The target was a sigma factor from Neglectibacter timonensis, possibly a single domain of it.

Target sequence: MVEKPKTAVLIQAARKGDRQAFTTLIGFYRQTLYATAMAITHNENNAMDAIQDTVLSMWEKLGSLKKPAYFKSWMTRILINRKLQVQVGHPAVENWGFR

Starting nanobody, numbered sequentially along its chain: QVQLQESGGGLVQAGGSLRLSCAASGNTLIGYRLGWYRQAPGKEREFVAGIRGSRTVYADSVKGRFTISRDNAKNTVYLQMNSLKPEDTAVYYCAAQSLITREDYWGQGTQVTVSS

In silico complex, binder last:
């Protein structure tokens, strides 16, 4: 039996704000995220940036997912549509630490 | 969610090198930002190095000597430590923070001792 019912349950929980369910769900799609990001960027560092931006965007945009069945295509669209931002020069100090 | 296990610590003479490894289980590291911290006796734990995507950050005291890296296929984070000094002596901890939950996960630590 395929474990697909786990995915649907996790998607529904994440849409209700369950951050742990979302984090688990990202793990199930790790290969898809990596393969797609590498196909777009052709560079492992850029792929990892794209993946992490996508993970954050997916969390913010979960309300736009109409049905759990569309999750993979919805995720892939967010990753493909990611835009590189032109960096605006200003004095910003980045705080690198675990909060 | 994720469990971290450090290895590679030990005793080394000043000027020497060590490579620390941190193996993760329970989840993939791609949803986490990662780092190394260290704690010397009687001192507070301090940041050593962090990695998120393509970006790396180092404490001033280790810049140019230490390199953080990751191998996503092995679900492992590394700290290459070169030109070691006695002041680098500490317990080194691997850390991961979920990008979404903001929860911190820590390894148990590995001792690095640098002798003159």
């Amino acid at each position: 039996m395929v474990e697909k019912p786990k995915t649907a349950v996790l998607i529904q929980a994440a849409r209700k704000g369950d951050r742990q369910a979302f984090t688990t769900l990202i793990g199930f799609y790790r290969q898809t995220l990596y393969a797609t990001a590498m196909a777009i960027t052709h560079n492992e560092n850029n792929a990892m940036d794209a993946i992490q931006d996508t993970v954050l965007s997916m969390w913010e945009k979960l309300g736009s997912l109409k049905k759990p069945a569309y999750f993979k295509s919805w995720m892939t669209r967010i990753l493909i549509n990611r835009k590189l931002q032109v960096q605006v020069g200003h004095p910003a100090v980045e705080n690198w630490g675990f909060r | 969610q994720v469990q971290l296990q450090e290895s590679g610590g030990g005793l080394v003479q000043a000027g020497g090198s060590l490579r620390l490894s941190c193996a993760a289980s329970g989840n993939t590291l791609i949803g986490y930002r990662l780092g190394w911290y260290r704690q010397a006796p009687g001192k507070e734990r301090e940041f050593v190095a962090g990695i998120r995507g393509s970006r790396t950050v180092y404490a001033d005291s280790v810049k140019g000597r230490f390199t953080i890296s990751r191998d996503n296929a092995k679900n492992t984070v590394y700290l290459q430590m070169n030109s070691l000094k006695p002041e680098d002596t500490a317990v080194y901890y691997c850390a991961a923070q979920s990008l979404i939950t903001r929860e911190d996960y820590w390894g148990q630590g590995t001792q690095v001792t640098v002798s003159s």

All structures and effects on binding were computed, and none was tested by experiment.

The first design combined G50T and I51F in CDR2 with E103L in CDR3. The starting binder, which served as the reference, had no reliable placement on the target, so the old residues had no assignable contacts. What these substitutions produced was weaker predicted binding. The variant also lacked a reliable placement, leaving the decline unexplained.

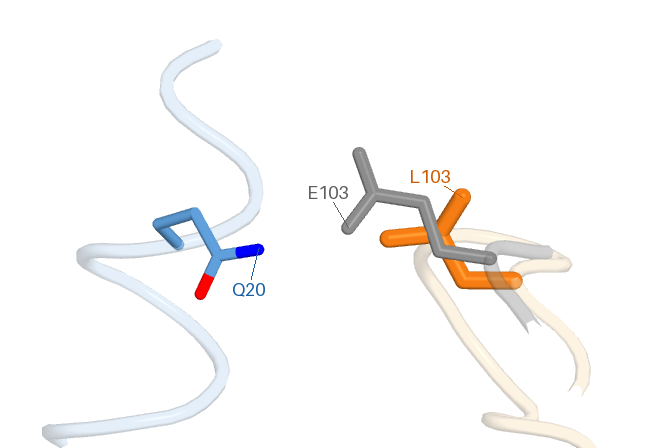
E103L is shown near target Gln20, with the old side chain gray, the new one orange and target residues blue. Dashes in these pictures mark polar contacts in a single prediction; the discussion ignores those that don't recur across predictions.

The second design made one substitution in each loop, N27S, S54N and L99H, again at positions without known partners. With these, the modeled complex seemed more loosely bound. Its geometry remained uncertain, and the starting sequence was kept.

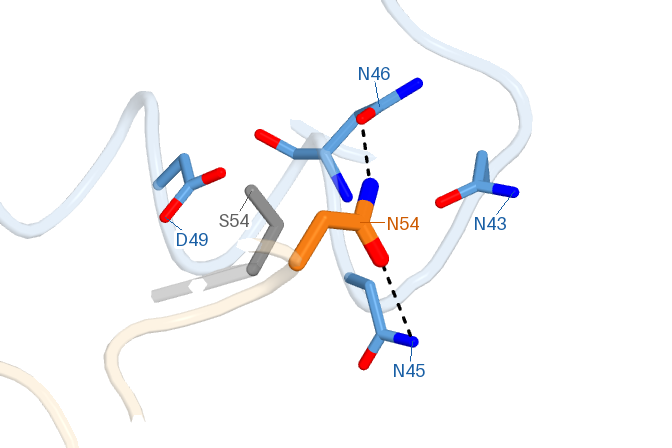
S54N is shown with target Asn43, Asn45, Asn46 and Asp49.

Next came I30M in CDR1, where the isoleucine had no established contacts. Given this substitution, the binder was expected to bind the target better. A defined complex emerged, with Met30 lying against target Arg30, Tyr34, Met48 and Ile51 and its backbone hydrogen-bonded to target Gln52. The flexible, unbranched methionine probably fitted this largely nonpolar patch better than isoleucine. This design became the reference.

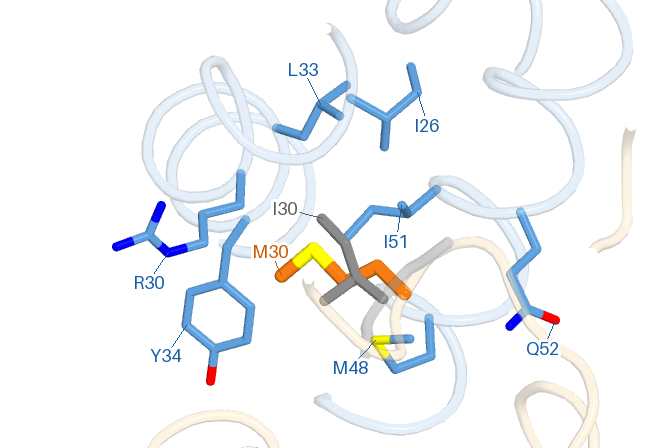
I30M is shown with target Arg30, Tyr34, Met48, Ile51 and Gln52.

G50F, I51Y and R52M then altered CDR2. Binder Gly50 and Ile51 had only grazed target Trp96, while Arg52 had rested against it. Following these substitutions, the target was predicted to be bound about as well as by the reference. Phe50 met target Pro91 and Trp96, Tyr51 hydrogen-bonded to target Asn45 and touched Met48, and Met52 just reached target Asp49. Losses in CDR1, including the Met30 hydrogen bond, may have offset these gains. The reference was unchanged.

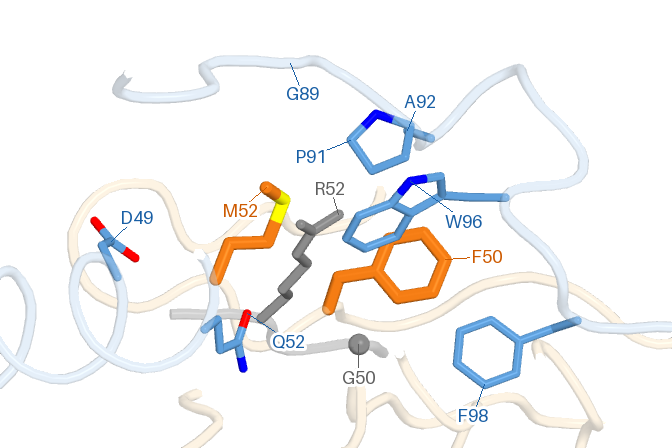
R52M and G50F are shown with target Asp49, Pro91 and Trp96.

G53Y replaced a CDR2 glycine whose backbone hydrogen-bonded to target Gln52. Predicted affinity decreased sharply relative to the reference. The binder no longer docked convincingly, suggesting that this arrangement could not accommodate the ring, and Gly53 was kept.

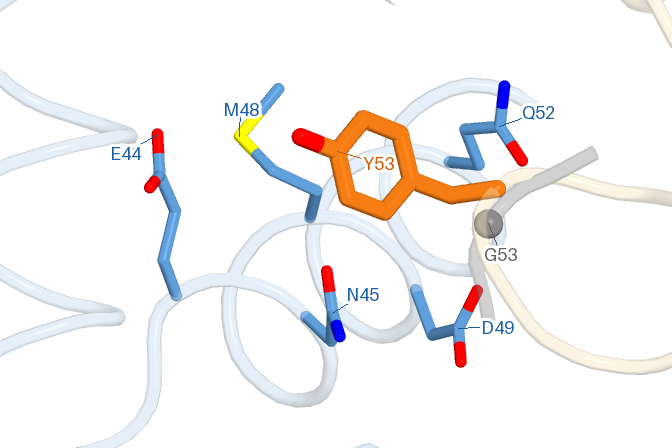
G53Y is shown with target Asn45, Met48, Asp49 and Gln52.

Y32I was paired with G50A. Binder Tyr32 had leaned on target Thr23 and made a backbone hydrogen bond to Gln52, whereas Gly50 had brushed target Trp96. The modeled interface afterward was plausibly less stable. No dependable complex formed, and neither substitution could be singled out or was retained.

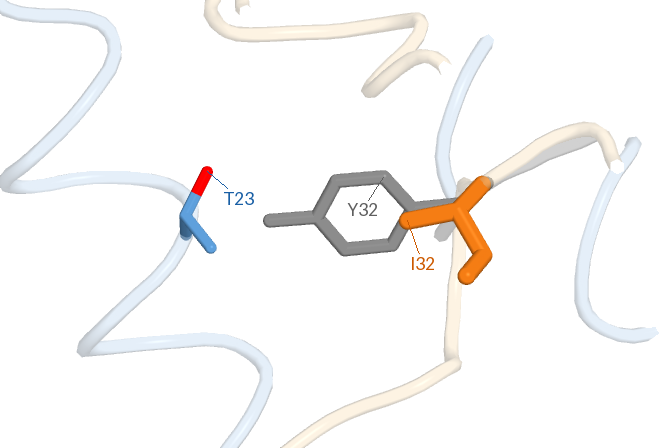
Y32I is shown with target Thr23.

T28P changed a CDR1 threonine that sat against target Ile26, Gly27 and Arg30. What it produced was weaker computed binding. The placement became uncertain, perhaps because proline restricted the backbone where the loop met the target helix. Thr28 stayed.

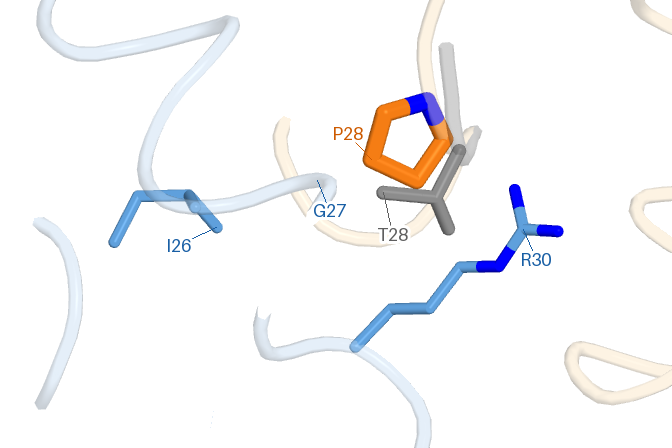
T28P is shown with target Ile26, Gly27 and Arg30.

Another design combined N27Y, S54K and I100Y. Binder Asn27 had hydrogen-bonded to the backbone of target Thr23, Ser54 had touched target Asn45 and hydrogen-bonded to Asp49, and Ile100 had nestled among target Arg19, Phe22, Val55, Leu56 and Trp59. With these substitutions, the modeled complex seemed far more loosely bound. It had no trustworthy geometry and was set aside. Crowding at the Ile100 site was one possible cause, though all three side chains had grown.

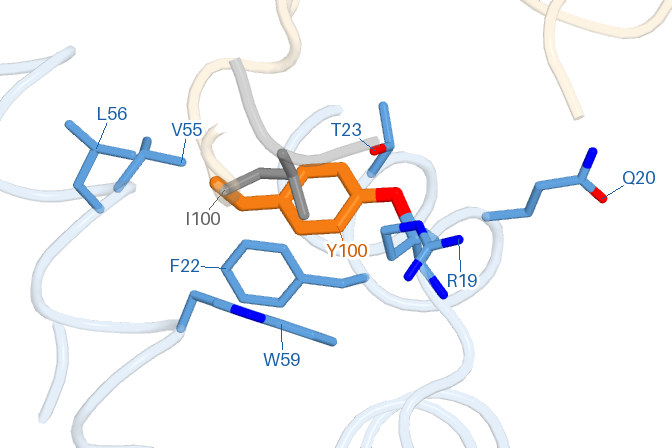
I100Y is shown with target Arg19, Phe22, Val55, Leu56 and Trp59.

Y32N, I51V and D104T followed. Besides the contacts of binder Tyr32 with target Thr23 and Gln52, these positions had offered only light touches, Ile51 on target Trp96 and Asp104 on target Phe98 and Arg99. Given these substitutions, the binder was expected to bind worse. Docking was again unreliable, and the reference stood. Both designs that removed the ring at position 32 had declined, hinting that it mattered, but each carried other changes.

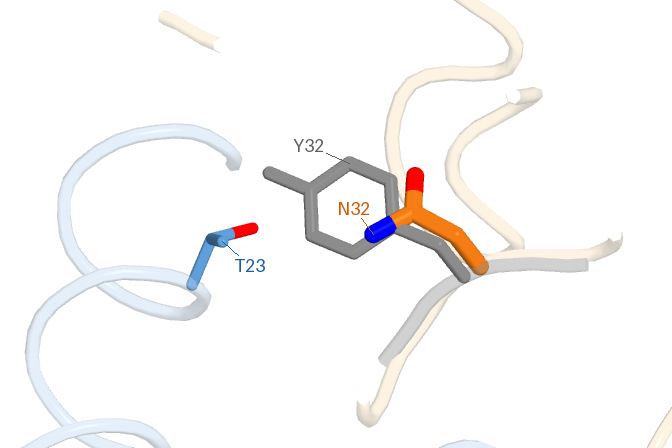
Y32N is shown with target Thr23.

S54L was combined with S98N. Binder Ser54 had contacted target Asn45 and bonded to Asp49 through both side chain and backbone, while Ser98 had skimmed target Thr23. Following these substitutions, the target was predicted to be bound better than by the reference. Leu54 gave up the side-chain bond, kept the backbone one and covered Asn45 and Asp49, while Asn98 remained peripheral. Binder Arg52 gained a salt bridge to target Asp53 and Leu29 a backbone bond to target Gln52, which may have outweighed contacts lost elsewhere. This design became the reference.

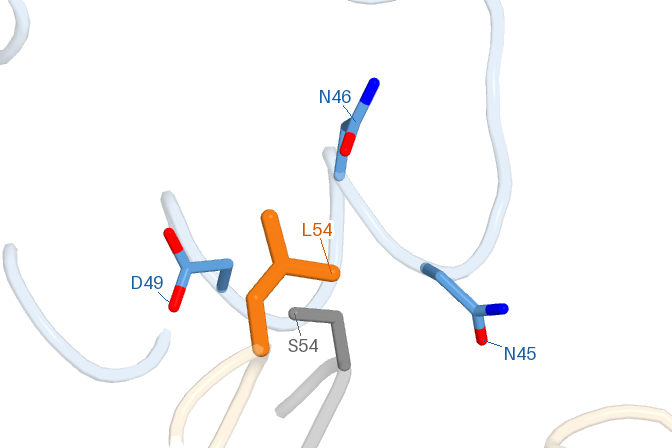
S54L is shown with target Asn45, Asn46 and Asp49.

L54S then restored serine where leucine had lain over target Asn45 and Asp49, leaving binder Asn98 in place. Predicted affinity decreased relative to the reference. Ser54 recovered its side-chain hydrogen bond to Asp49, but the bond from binder Leu29 to target Gln52 disappeared. Leucine's larger surface was apparently worth more here than an extra polar bond, which must compete with water. Leu54 was retained.

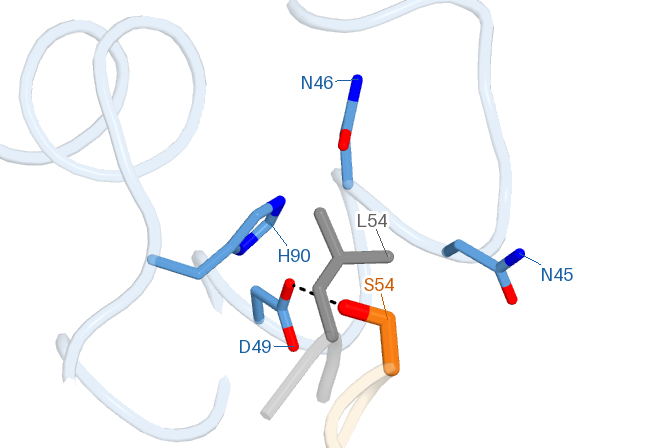
L54S is shown with target Asn45, Asp49 and His90.

G53Y was tried on the reference containing Leu54 and Asn98, where the Gly53 backbone still bonded to target Gln52. The modeled interface afterward was plausibly much less stable. Once more no convincing complex formed, suggesting that those substitutions had not made room for tyrosine, and the reference held.

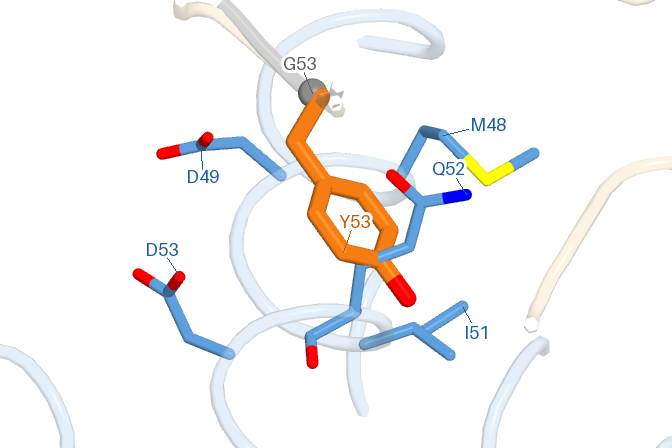
G53Y is shown laid onto the earlier design's pose, with target Met48, Asp49, Gln52 and Asp53.

The next design joined G31V, G53Y and D104V. Binder Gly31 had grazed target Gln52, Gly53 had bonded to it, and Asp104 had brushed target Arg99. What these substitutions produced was far tighter predicted binding. The binder shifted on the target, with Val31 against target Ile26 and Val104 against target Phe98. Tyr53 lay across target Asn45, Met48 and Gln52, its backbone bonded to Asp49, and binder Arg52 gained a hydrogen bond to Gln52. Because G53Y alone had been strongly unfavorable, one or both valines probably supported a position in which the ring fitted. All three were carried into the new reference.

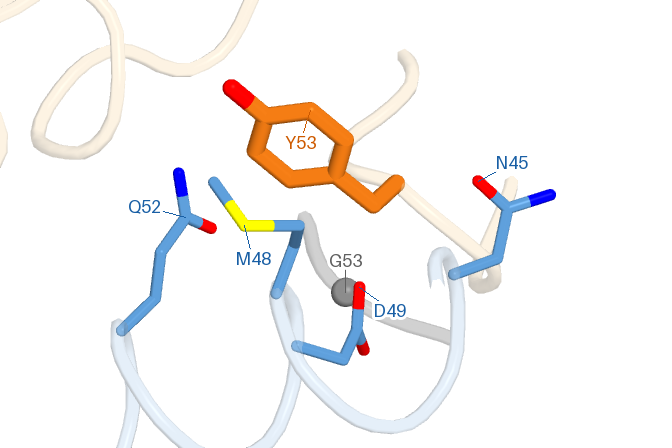
G53Y is shown with target Asn45, Met48, Asp49 and Gln52.

R102G removed a CDR3 side chain that had no persistent partner on the target. With it, the modeled complex seemed about as tightly bound. Glycine made no lasting contact either, consistent with a position outside the interface. The reference kept Arg102.

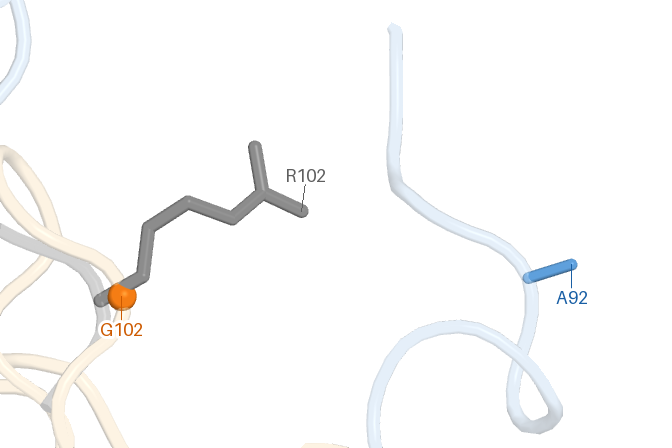
R102G is shown near target Ala92.

Y53G and L54G removed the side chains that had together covered target Asn45, Met48, Asp49 and Gln52. Given both, the binder was expected to bind worse. The glycines made only backbone bonds, to Gln52 and Asp49 respectively, and binder Met30 lost contact with target Met48. Reduced surface contact and a more flexible loop were likely causes, although the two substitutions were not separated. Neither was adopted.

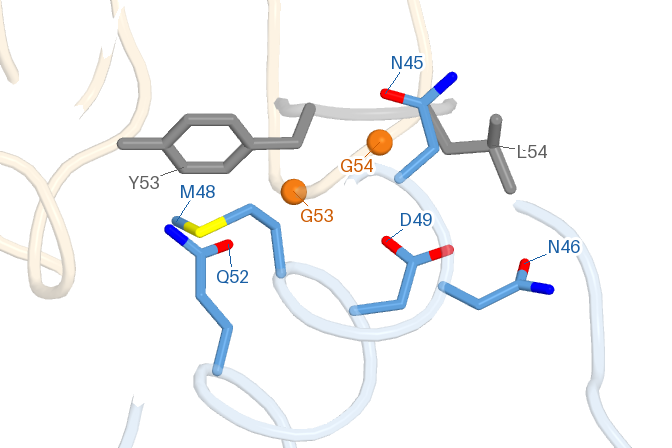
Y53G and L54G are shown with target Asn45, Met48, Asp49 and Gln52.

Y32F, R33S and R55Q came together. The binder's Tyr32 backbone had bonded to target Gln52, Arg33 had bonded to the target Asn95 backbone and rested on Trp96, and Arg55 had formed salt bridges with target Asp49 and Asp53. Following these substitutions, the target was predicted to be bound far worse than by the reference. Phe32 kept its backbone bond and Ser33 still engaged Trp96, but Gln55 turned to target His90 and Trp96. Losing the charge pairing was a plausible cause, though CDR1 and CDR3 contacts also vanished. The design was not kept.

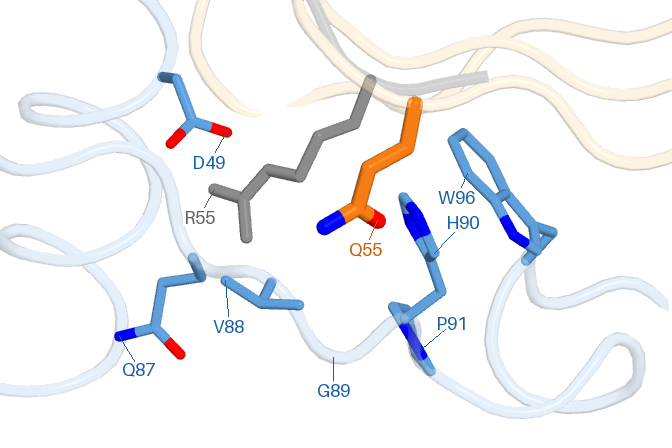
R55Q is shown with target Asp49, His90 and Trp96.

T28Y was paired with R52K. Binder Thr28 had sat against target Ile26 and Gly27, while Arg52 had made salt bridges to target Asp49 and Asp53 and hydrogen bonds to Gln52 and the Asp49 backbone. Predicted affinity decreased steeply relative to the reference. Tyr28 lay on target Thr23, Thr24 and Gly27, and Lys52 paired with target Asp53 and Glu94, abandoning Asp49 and Gln52. Lysine probably could not reproduce the spread of bonds made by arginine's guanidinium group, although the bulkier Tyr28 may also have contributed. Both were discarded.

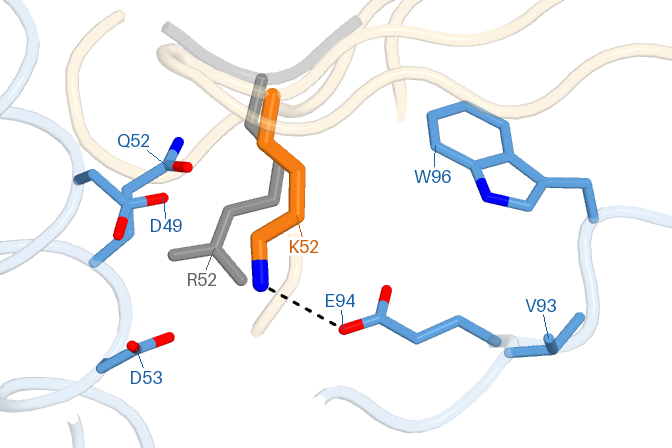
R52K is shown with target Asp49, Gln52, Asp53 and Glu94.

The best design overall carried I30M, G31V, G53Y, S54L, S98N and D104V. It had a confidently modeled interface and was predicted to bind far better than the start.

Final sequence: QVQLQESGGGLVQAGGSLRLSCAASGNTLMVYRLGWYRQAPGKEREFVAGIRYLRTVYADSVKGRFTISRDNAKNTVYLQMNSLKPEDTAVYYCAAQNLITREVYWGQGTQVTVSS

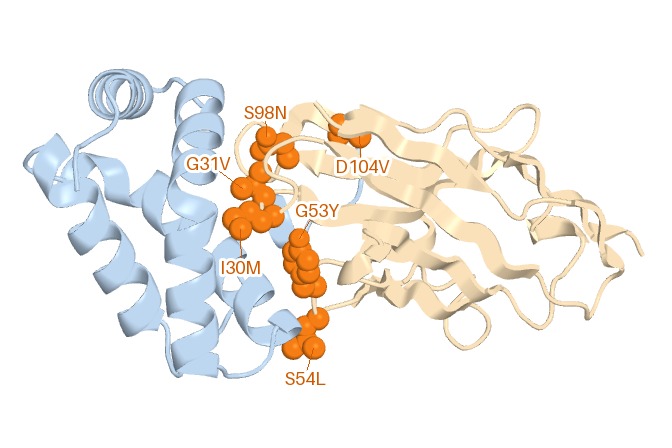
The final complex is shown with the target pale blue, the binder pale orange and the side chains that differ from the start as orange spheres.

The predictions favored a binder that gripped the target helix from Asn45 to Asp53. Arginines at binder positions 52 and 55 matched target Asp49 and Asp53, Tyr53 and Leu54 covered the neighboring surface, and the backbones of Met30 and Tyr32 bonded to target Gln52. Nonpolar side chains suited the flanks, with binder Met30 on target Arg30 and Met48, Val31 on target Ile26, and Ile100 on target Phe22 and Val55. The target's terminal loop offered Trp96 to binder Arg33, Phe47 and Val57, and Phe98 to binder Tyr37, Val104 and Trp106.

The models disfavored proline at position 28, serine in place of Leu54, and Tyr53 without the accompanying valines. With less certainty, since the substitutions came in groups, they also argued against replacing Arg52 or Arg55 in the final arrangement, removing the ring at position 32, or enlarging Ile100.